Researcher: The target is a response regulator transcription factor from Actinomycetota, possibly just one domain of it: MVAPQEQKIRVLVVDDDPDFVEAAKVSLAVDRRIEVVGGAASGEEAVKQAAVLRPEVVAMDVVMPGLDGLEATRLIRKDQPECRVVLVSGSIFVERGDEGFEAARAAGASAYVVKSRAVLDLAEVVVSVARSTGNVPTSRPDPEPFSPPNTSR

The starting design is a 70-residue minibinder: SSDEEKRFRIELLIKLLEIIMKLLRGSKTFQRFKDRFDDLKEEMERLKGDPDPEPEDVLERFKKLLREAE

This is the structural model for those sequences.
């Protein structure tokens, strides 16, 4: 595996609102660690584009007409277990709190970001999930990588 | 970082601000902060002509403003 510090993290952005896709692509492109490799306007297109582009991370809107983001996540993860998905949601899952988080986990997502903050905060979440992709979650029941041992022992 | 790269990033930030303002124009919370968003946009436009632009400061102010308008 090429060391992640020397390669840009390849990201696919998915949302049925083209203005939001453009905003997210631009906000991610500002970060030198990230390369936006494409955009998709639907869950169906996201699954197709993920198969073609093989991104390291997919930033996936949850609520879309047709194939929604949860189902698209399940399909992408089934085909590409190494692909990380960050779900972006504004309404139904934000209002439900814990239920939104559980649905995201059940679909196989690595993180869940509030849409109203996604344009500004998504880049750091993308980097975080990409860096945690390597060695820990698949072969061991290591919980969530944010578990912060206070350092130095 | 080159000045050319910093200038390109400022253009991206201005585009981002315009898109965000368009997406949020129906929000009552956003309308309360509209003048501050307009001021920030004007500052970003001035930075396009700045010989040594510093986009990180403006980006942080933008993020802070969005969180306050939340």
């Amino acid at each position: 595996m090429v060391a992640p510090q020397e390669q840009k993290i390849r990201v696919l952005v998915v949302d049925d609102d083209p203005d939001f896709v453009e905003a997210a692509k631009v906000s991610l492109a500002v970060d030198r660690r990230i390369e936006v490799v494409g955009g998709a306007a639907s869950g169906e297109e996201a699954v197709k584009q993920a198969a073609v582009l093989r991104p390291e991370v997919v930033a996936m809107d949850v609520v879309m007409p047709g194939l929604d983001g949860l189902e698209a996540t399940r399909l992408i993860r089934k085909d590409q277990p190494e692909c990380r998905v960050v779900l972006v949601s504004g309404s139904i899952f934000v209002e439900r709190g814990d239920e939104g988080f559980e649905a995201a986990r059940a679909a196989g997502a690595s993180a869940y970001v509030v849409k109203s903050r996604a344009v500004l905060d998504l880049a750091e979440v993308v980097v975080s999930v990409a860096r945690s992709t390597g060695n820990v979650p698949t072969s061991r029941p290591d919980p969530e990588p944010f578990s912060p041992p206070n350092t130095s022992r | 970082s080159s000045d050319e790269e910093k200038r390109f990033r400022i253009e991206l930030l201005i585009k981002l601000l315009e898109i965000i303002m368009k997406l949020l124009r129906g929000s009552k919370t956003f309308q309360r902060f509209k003048d501050r968003f307009d001021d920030l946009k004007e500052e970003m436009e001035r930075l396009k002509g700045d010989p040594d632009p510093e986009p990180e400061d403006v980006l942080e102010r933008f993020k802070k403003l969005l969180r306050e308008a939340e």

How does it sit?

Modeller: All structures and binding effects here are computed, with no binder made or measured. The binder's first helix lays L12, L16, I19, I20 and L23 over the target's F20, A23, V26, S27, V30 and V119, while K63 and L66 on its third helix cover target L120. Salt bridges join binder E5, K15, K22 and E70 to target R32, E22, D19 and R117, respectively.

Researcher: The first trial combines L16N and E70W. L16 rests against the target's A23, S27 and V119, and E70 pairs with its R117. Keep, cut or indifferent?

Modeller: Cut; predicted binding worsens. No reliable bound arrangement emerges. A polar asparagine probably suits that largely greasy patch poorly, though the lost salt bridge could also matter.

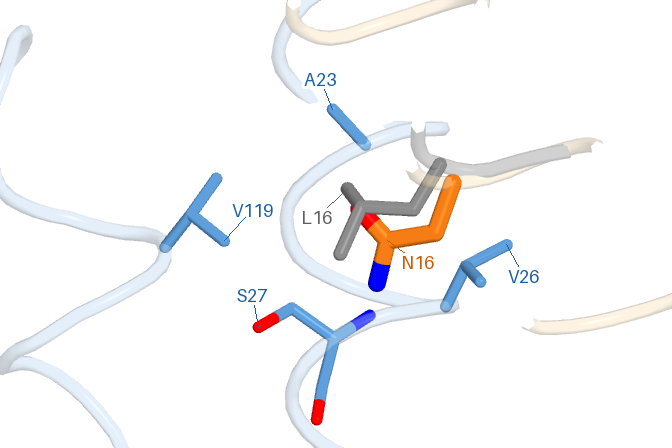
L16N beside target A23, V26, S27 and V119, with the old side chain gray, the new one orange and target residues blue. Throughout, dashed lines are the polar contacts of just the one model drawn; only those that persist from model to model count as bonds in the text.

Researcher: Would L12W with L13Q hurt the binder's grip? L12 lies against target V26 and V30, and L13 grazes V30.

Modeller: Yes, it is expected to weaken binding, and the binder's placement becomes uncertain. Tryptophan may be too bulky for these valines, or glutamine too polar.

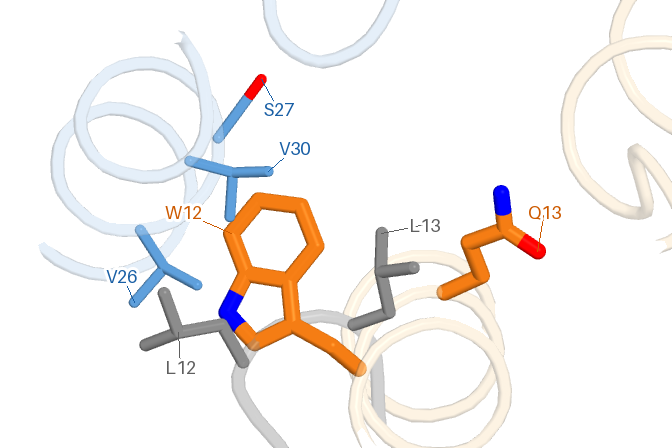
L12W and L13Q with target V26, S27 and V30.

Researcher: Do S1Q and L16V reduce affinity? S1 has no lasting target contact, and L16 meets target A23, S27 and V119.

Modeller: Yes, predicted affinity falls, with no dependable model of the complex. I suspect valine, which is shorter than leucine and less comfortable in a helix, but it isn't tried alone.

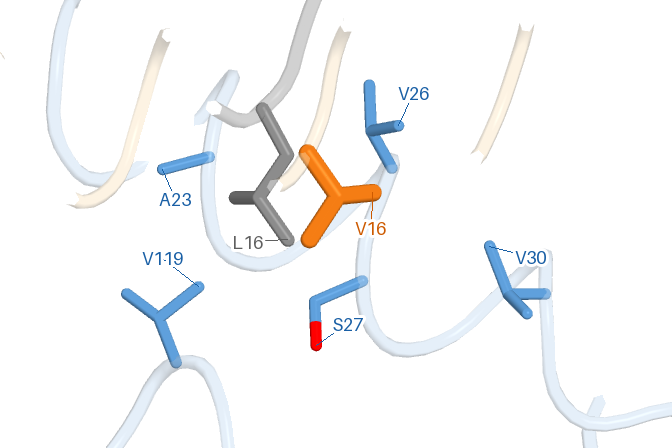
L16V with target A23, V26, S27, V30 and V119.

Researcher: R9 sits near the target's like-charged R32, and I19 touches its D19, E22 and A23. True or false: R9M with I19H strengthens binding.

Modeller: False; modelled binding gets weaker, and the docking is unresolved. Any relief of charge repulsion may be outweighed by putting a polar ring where isoleucine fits against the target's helix.

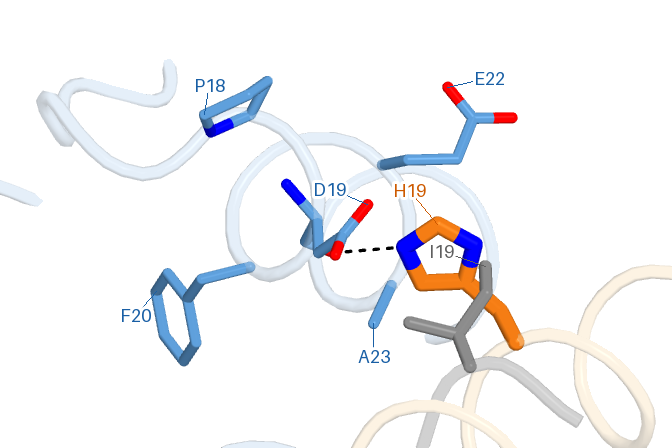
I19H with target P18, D19, F20, E22 and A23.

Researcher: Neither L24 nor L59 touches the target consistently. Is binding worse or better with L24F and L59H?

Modeller: Better, the prediction says, so both mutations carry forward. F24 makes no steady contact, H59 brushes target V30, and L16 gains target V26. The helices may settle differently, but these small changes don't fully explain the gain.

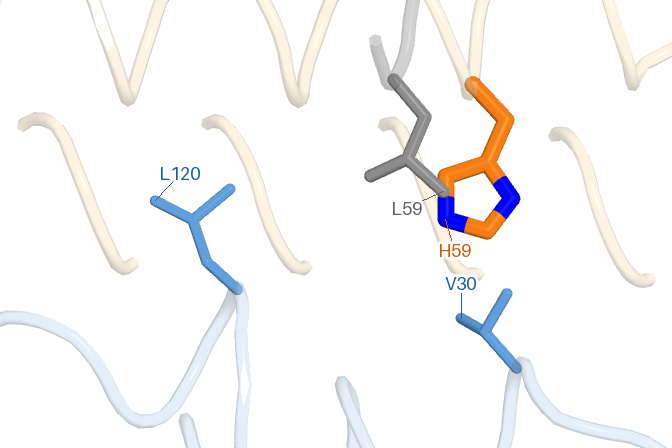
L59H with target V30 and L120.

Researcher: On that new background, L16 contacts target A23, V26, S27 and V119, and F62 also meets V119. What's your call on L16M with F62Y?

Modeller: Cut; predicted binding is far worse, with no trustworthy placement. Flexible methionine may fill leucine's space less snugly, or tyrosine's hydroxyl may be unwelcome near V119.

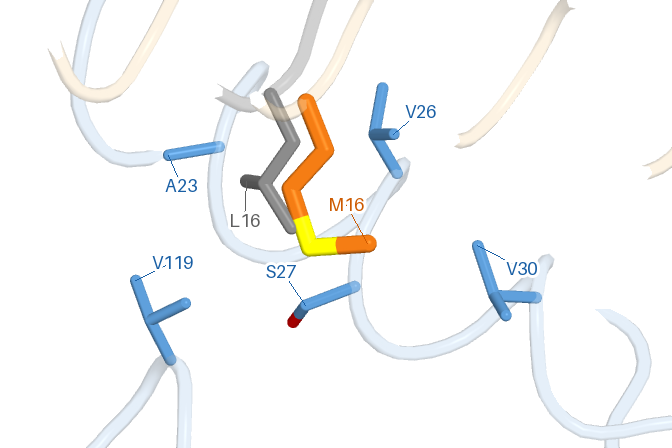
L16M with target A23, V26, S27, V30 and V119.

Researcher: Would K15Y with L23E hurt the grip? K15 lies along target V26 and pairs with E22, while L23 touches target D19.

Modeller: Yes, it should weaken predicted binding. There is no clear bound structure to inspect, but the pair removes a positive charge and adds a negative one beside two acidic target residues, a likely mismatch.

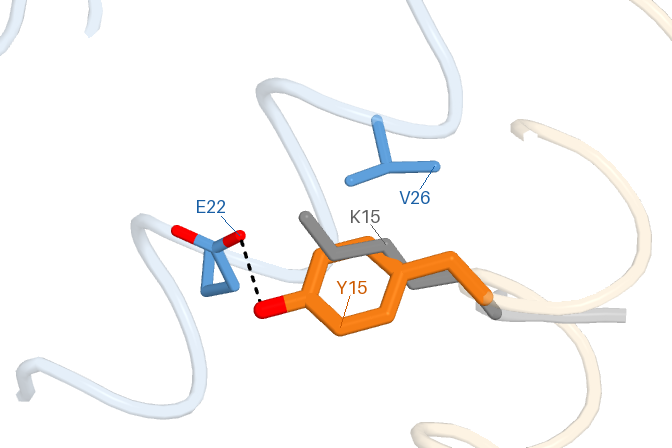
K15Y with target E22 and V26.

Researcher: Do S2A and E54S reduce affinity? Neither original residue has a regular contact with the target.

Modeller: No, computed affinity stays about the same, and the best design so far stands. Both replacements stay off the target, which probably explains it. H59 gains contact with target V30, while L16 loses A23 and L23 loses D19.

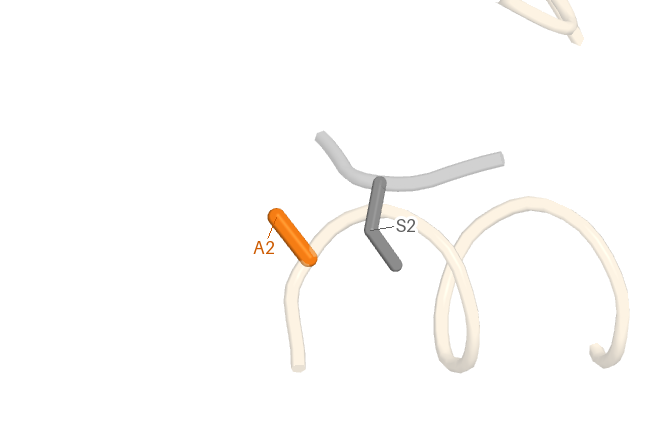
S2A, with no target residue close enough to draw.

Researcher: R9 now skims target V30, and L13 rests on it. True or false: R9M with L13R strengthens binding.

Modeller: False; predicted binding gets much weaker, and the binder finds no convincing position. Arginine at 13 would put a charge against a hydrophobic valine, though losing R9 may contribute.

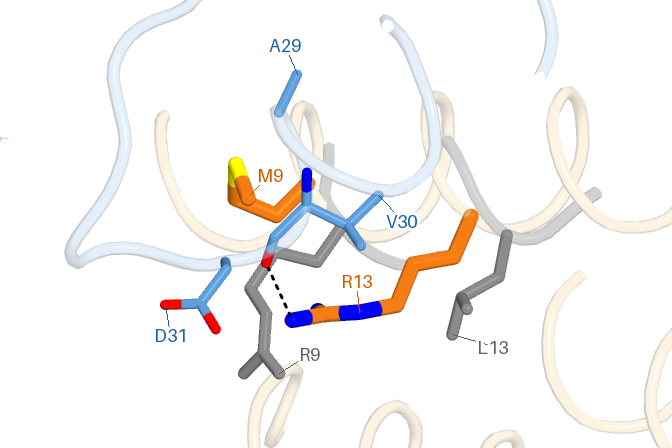
R9M and L13R with target A29, V30 and D31.

Researcher: Is it worse or better with S1D and L13V? S1 is clear of the target, and L13 leans on its V30.

Modeller: Worse, by the prediction. D1 stays clear, V13 still reaches V30 and H59 closes in on it, but E5 loses its salt bridge to target R32. The shorter valine might shift this end of the helix.

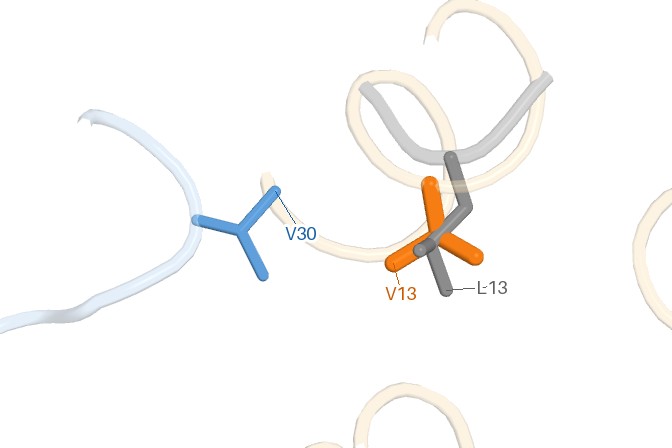
L13V with target V30.

Researcher: I19 contacts target E22 and A23, and I20 contacts V119. Keep, cut or indifferent on I19L with I20V?

Modeller: Keep; predicted binding improves greatly, making this the best design so far. L19 holds both contacts and adds target V26, V20 retains V119, and E5 now nestles against target R32. Leucine branches farther from the backbone and valine is smaller, so together they may seat the helix more closely.

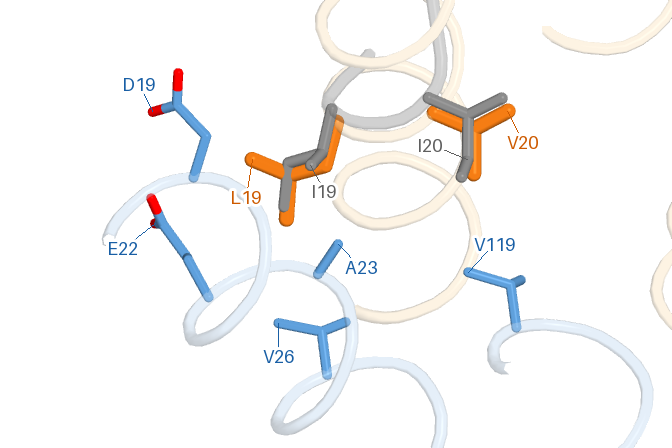
I19L and I20V with target D19, E22, A23, V26 and V119.

Researcher: Would K15I with L16F hurt the grip? K15 touches target V26 and bridges to E22, and L16 sits against V26, S27 and V119.

Modeller: Yes, the modelled loss is large, and the binding geometry is left in doubt. Isoleucine cannot form the salt bridge, and phenylalanine may crowd a space that fits leucine.

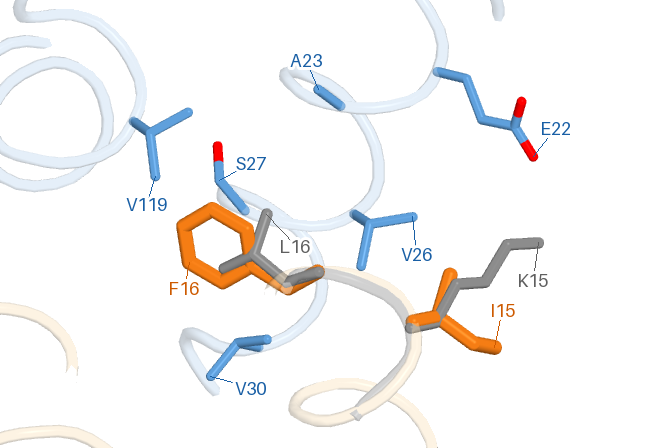
L16F and K15I laid onto the earlier design's pose, with target E22, A23, V26, S27, V30 and V119.

Researcher: Do H59V and E70M reduce affinity? H59 lightly touches target V30, and E70 lies against R117 in a salt bridge.

Modeller: Yes, predicted affinity drops sharply. V59 has no steady target contact, M70 moves onto target L120, and K22 no longer rests against target D19. Losing histidine or the salt bridge could be responsible; this trial can't separate them.

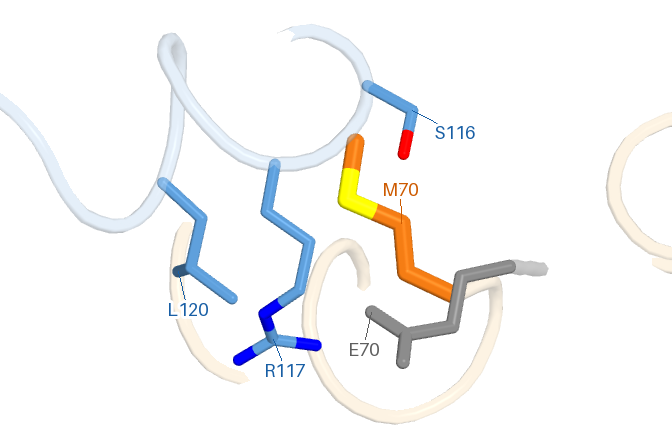
E70M with target S116, R117 and L120.

Researcher: L16 meets target V26, S27 and V119, and L23 covers D19 and F20. True or false: L16Y with L23F strengthens binding.

Modeller: False; computed binding is much weaker. Y16 adds target V30 and a hydrogen bond to the V119 backbone, and F23 trades D19 for A23. But E5, V20 and K22 lose their packing against target R32, V119 and D19, and R9 nears R32. The larger rings probably gain local contacts by displacing their neighbours.

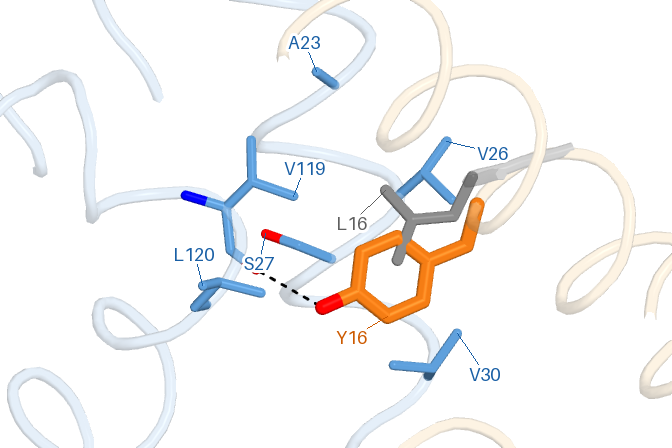
L16Y with target A23, V26, S27, V30, V119 and L120.

Researcher: F8 makes no lasting target contact, and E70 has its salt bridge with target R117. Worse or better with F8R and E70L?

Modeller: Better in the prediction, and both mutations stay. R8 remains off the target, and L70 only grazes its S116, R117 and L120, so contacts don't explain the gain. Arginine may suit an exposed position better than phenylalanine. The salt bridge appears dispensable, which casts more suspicion on H59V in that earlier pair.

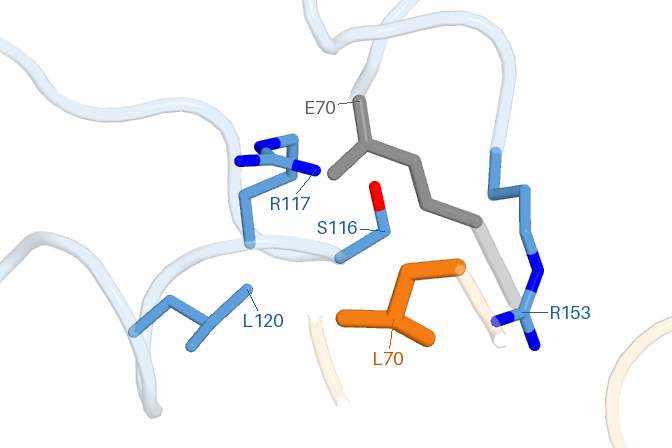
E70L with target S116, R117, L120 and R153.

Researcher: What's the call on L16M with F24T? L16 lies against target V26, S27 and V119, and F24 just reaches S116.

Modeller: Cut; predicted binding worsens greatly. M16 keeps the same partners, and T24 loses touch with the target. L12 gains target V26, L70 settles against R117, and R67 moves away from that like charge, none of which explains the drop. Methionine may fit less well, or F24 may support the binder's fold.

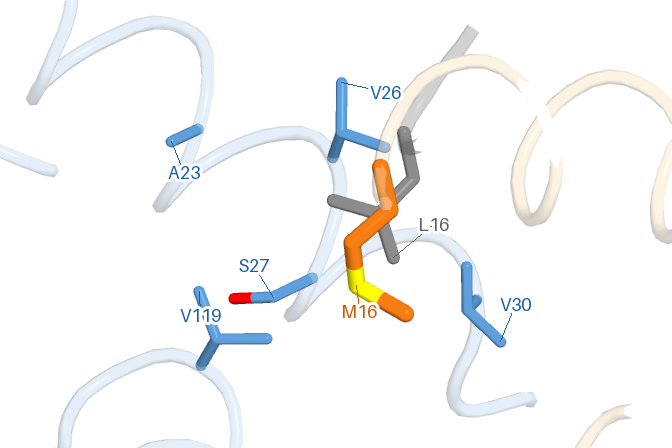
L16M with target A23, V26, S27, V30 and V119.

Researcher: Which design comes out best overall?

Modeller: The one carrying F8R, I19L, I20V, L24F, L59H and E70L, predicted to bind far better than the start, with a confidently modelled interface: SSDEEKRRRIELLIKLLELVMKLFRGSKTFQRFKDRFDDLKEEMERLKGDPDPEPEDVHERFKKLLREAL

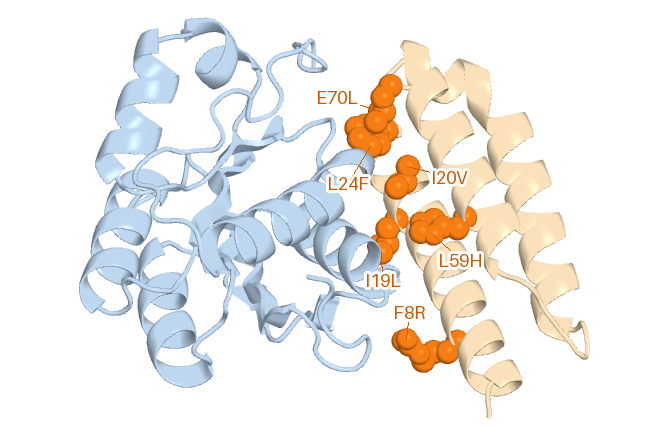
The final complex, with the target pale blue, the binder pale orange and side chains that differ from the start as orange spheres.

Researcher: What does this target want from a binder?

Modeller: The predictions favor an aliphatic stripe on the first helix: L12 and L13 at target V30, L16 among V26, S27 and V119, L19 over E22, A23 and V26, V20 at V119, and L23 by D19 and F20. On the third helix, H59 meets target V30, while K63, L66 and R67 cover L120. Around the rim, the favored design pairs K15 and K22 with the target's acidic E22 and D19, and E5 with its R32, while R9 hydrogen-bonds to the V30 backbone.

They disfavor polar, charged or bulky aromatic replacements within the stripe. Every variant replacing L16 loses predicted binding, whether the substitute is smaller, larger or more flexible. Because mutations come in pairs, each single assignment is an inference, but the largest predicted gain comes from modestly reshaping side chains that are already hydrophobic.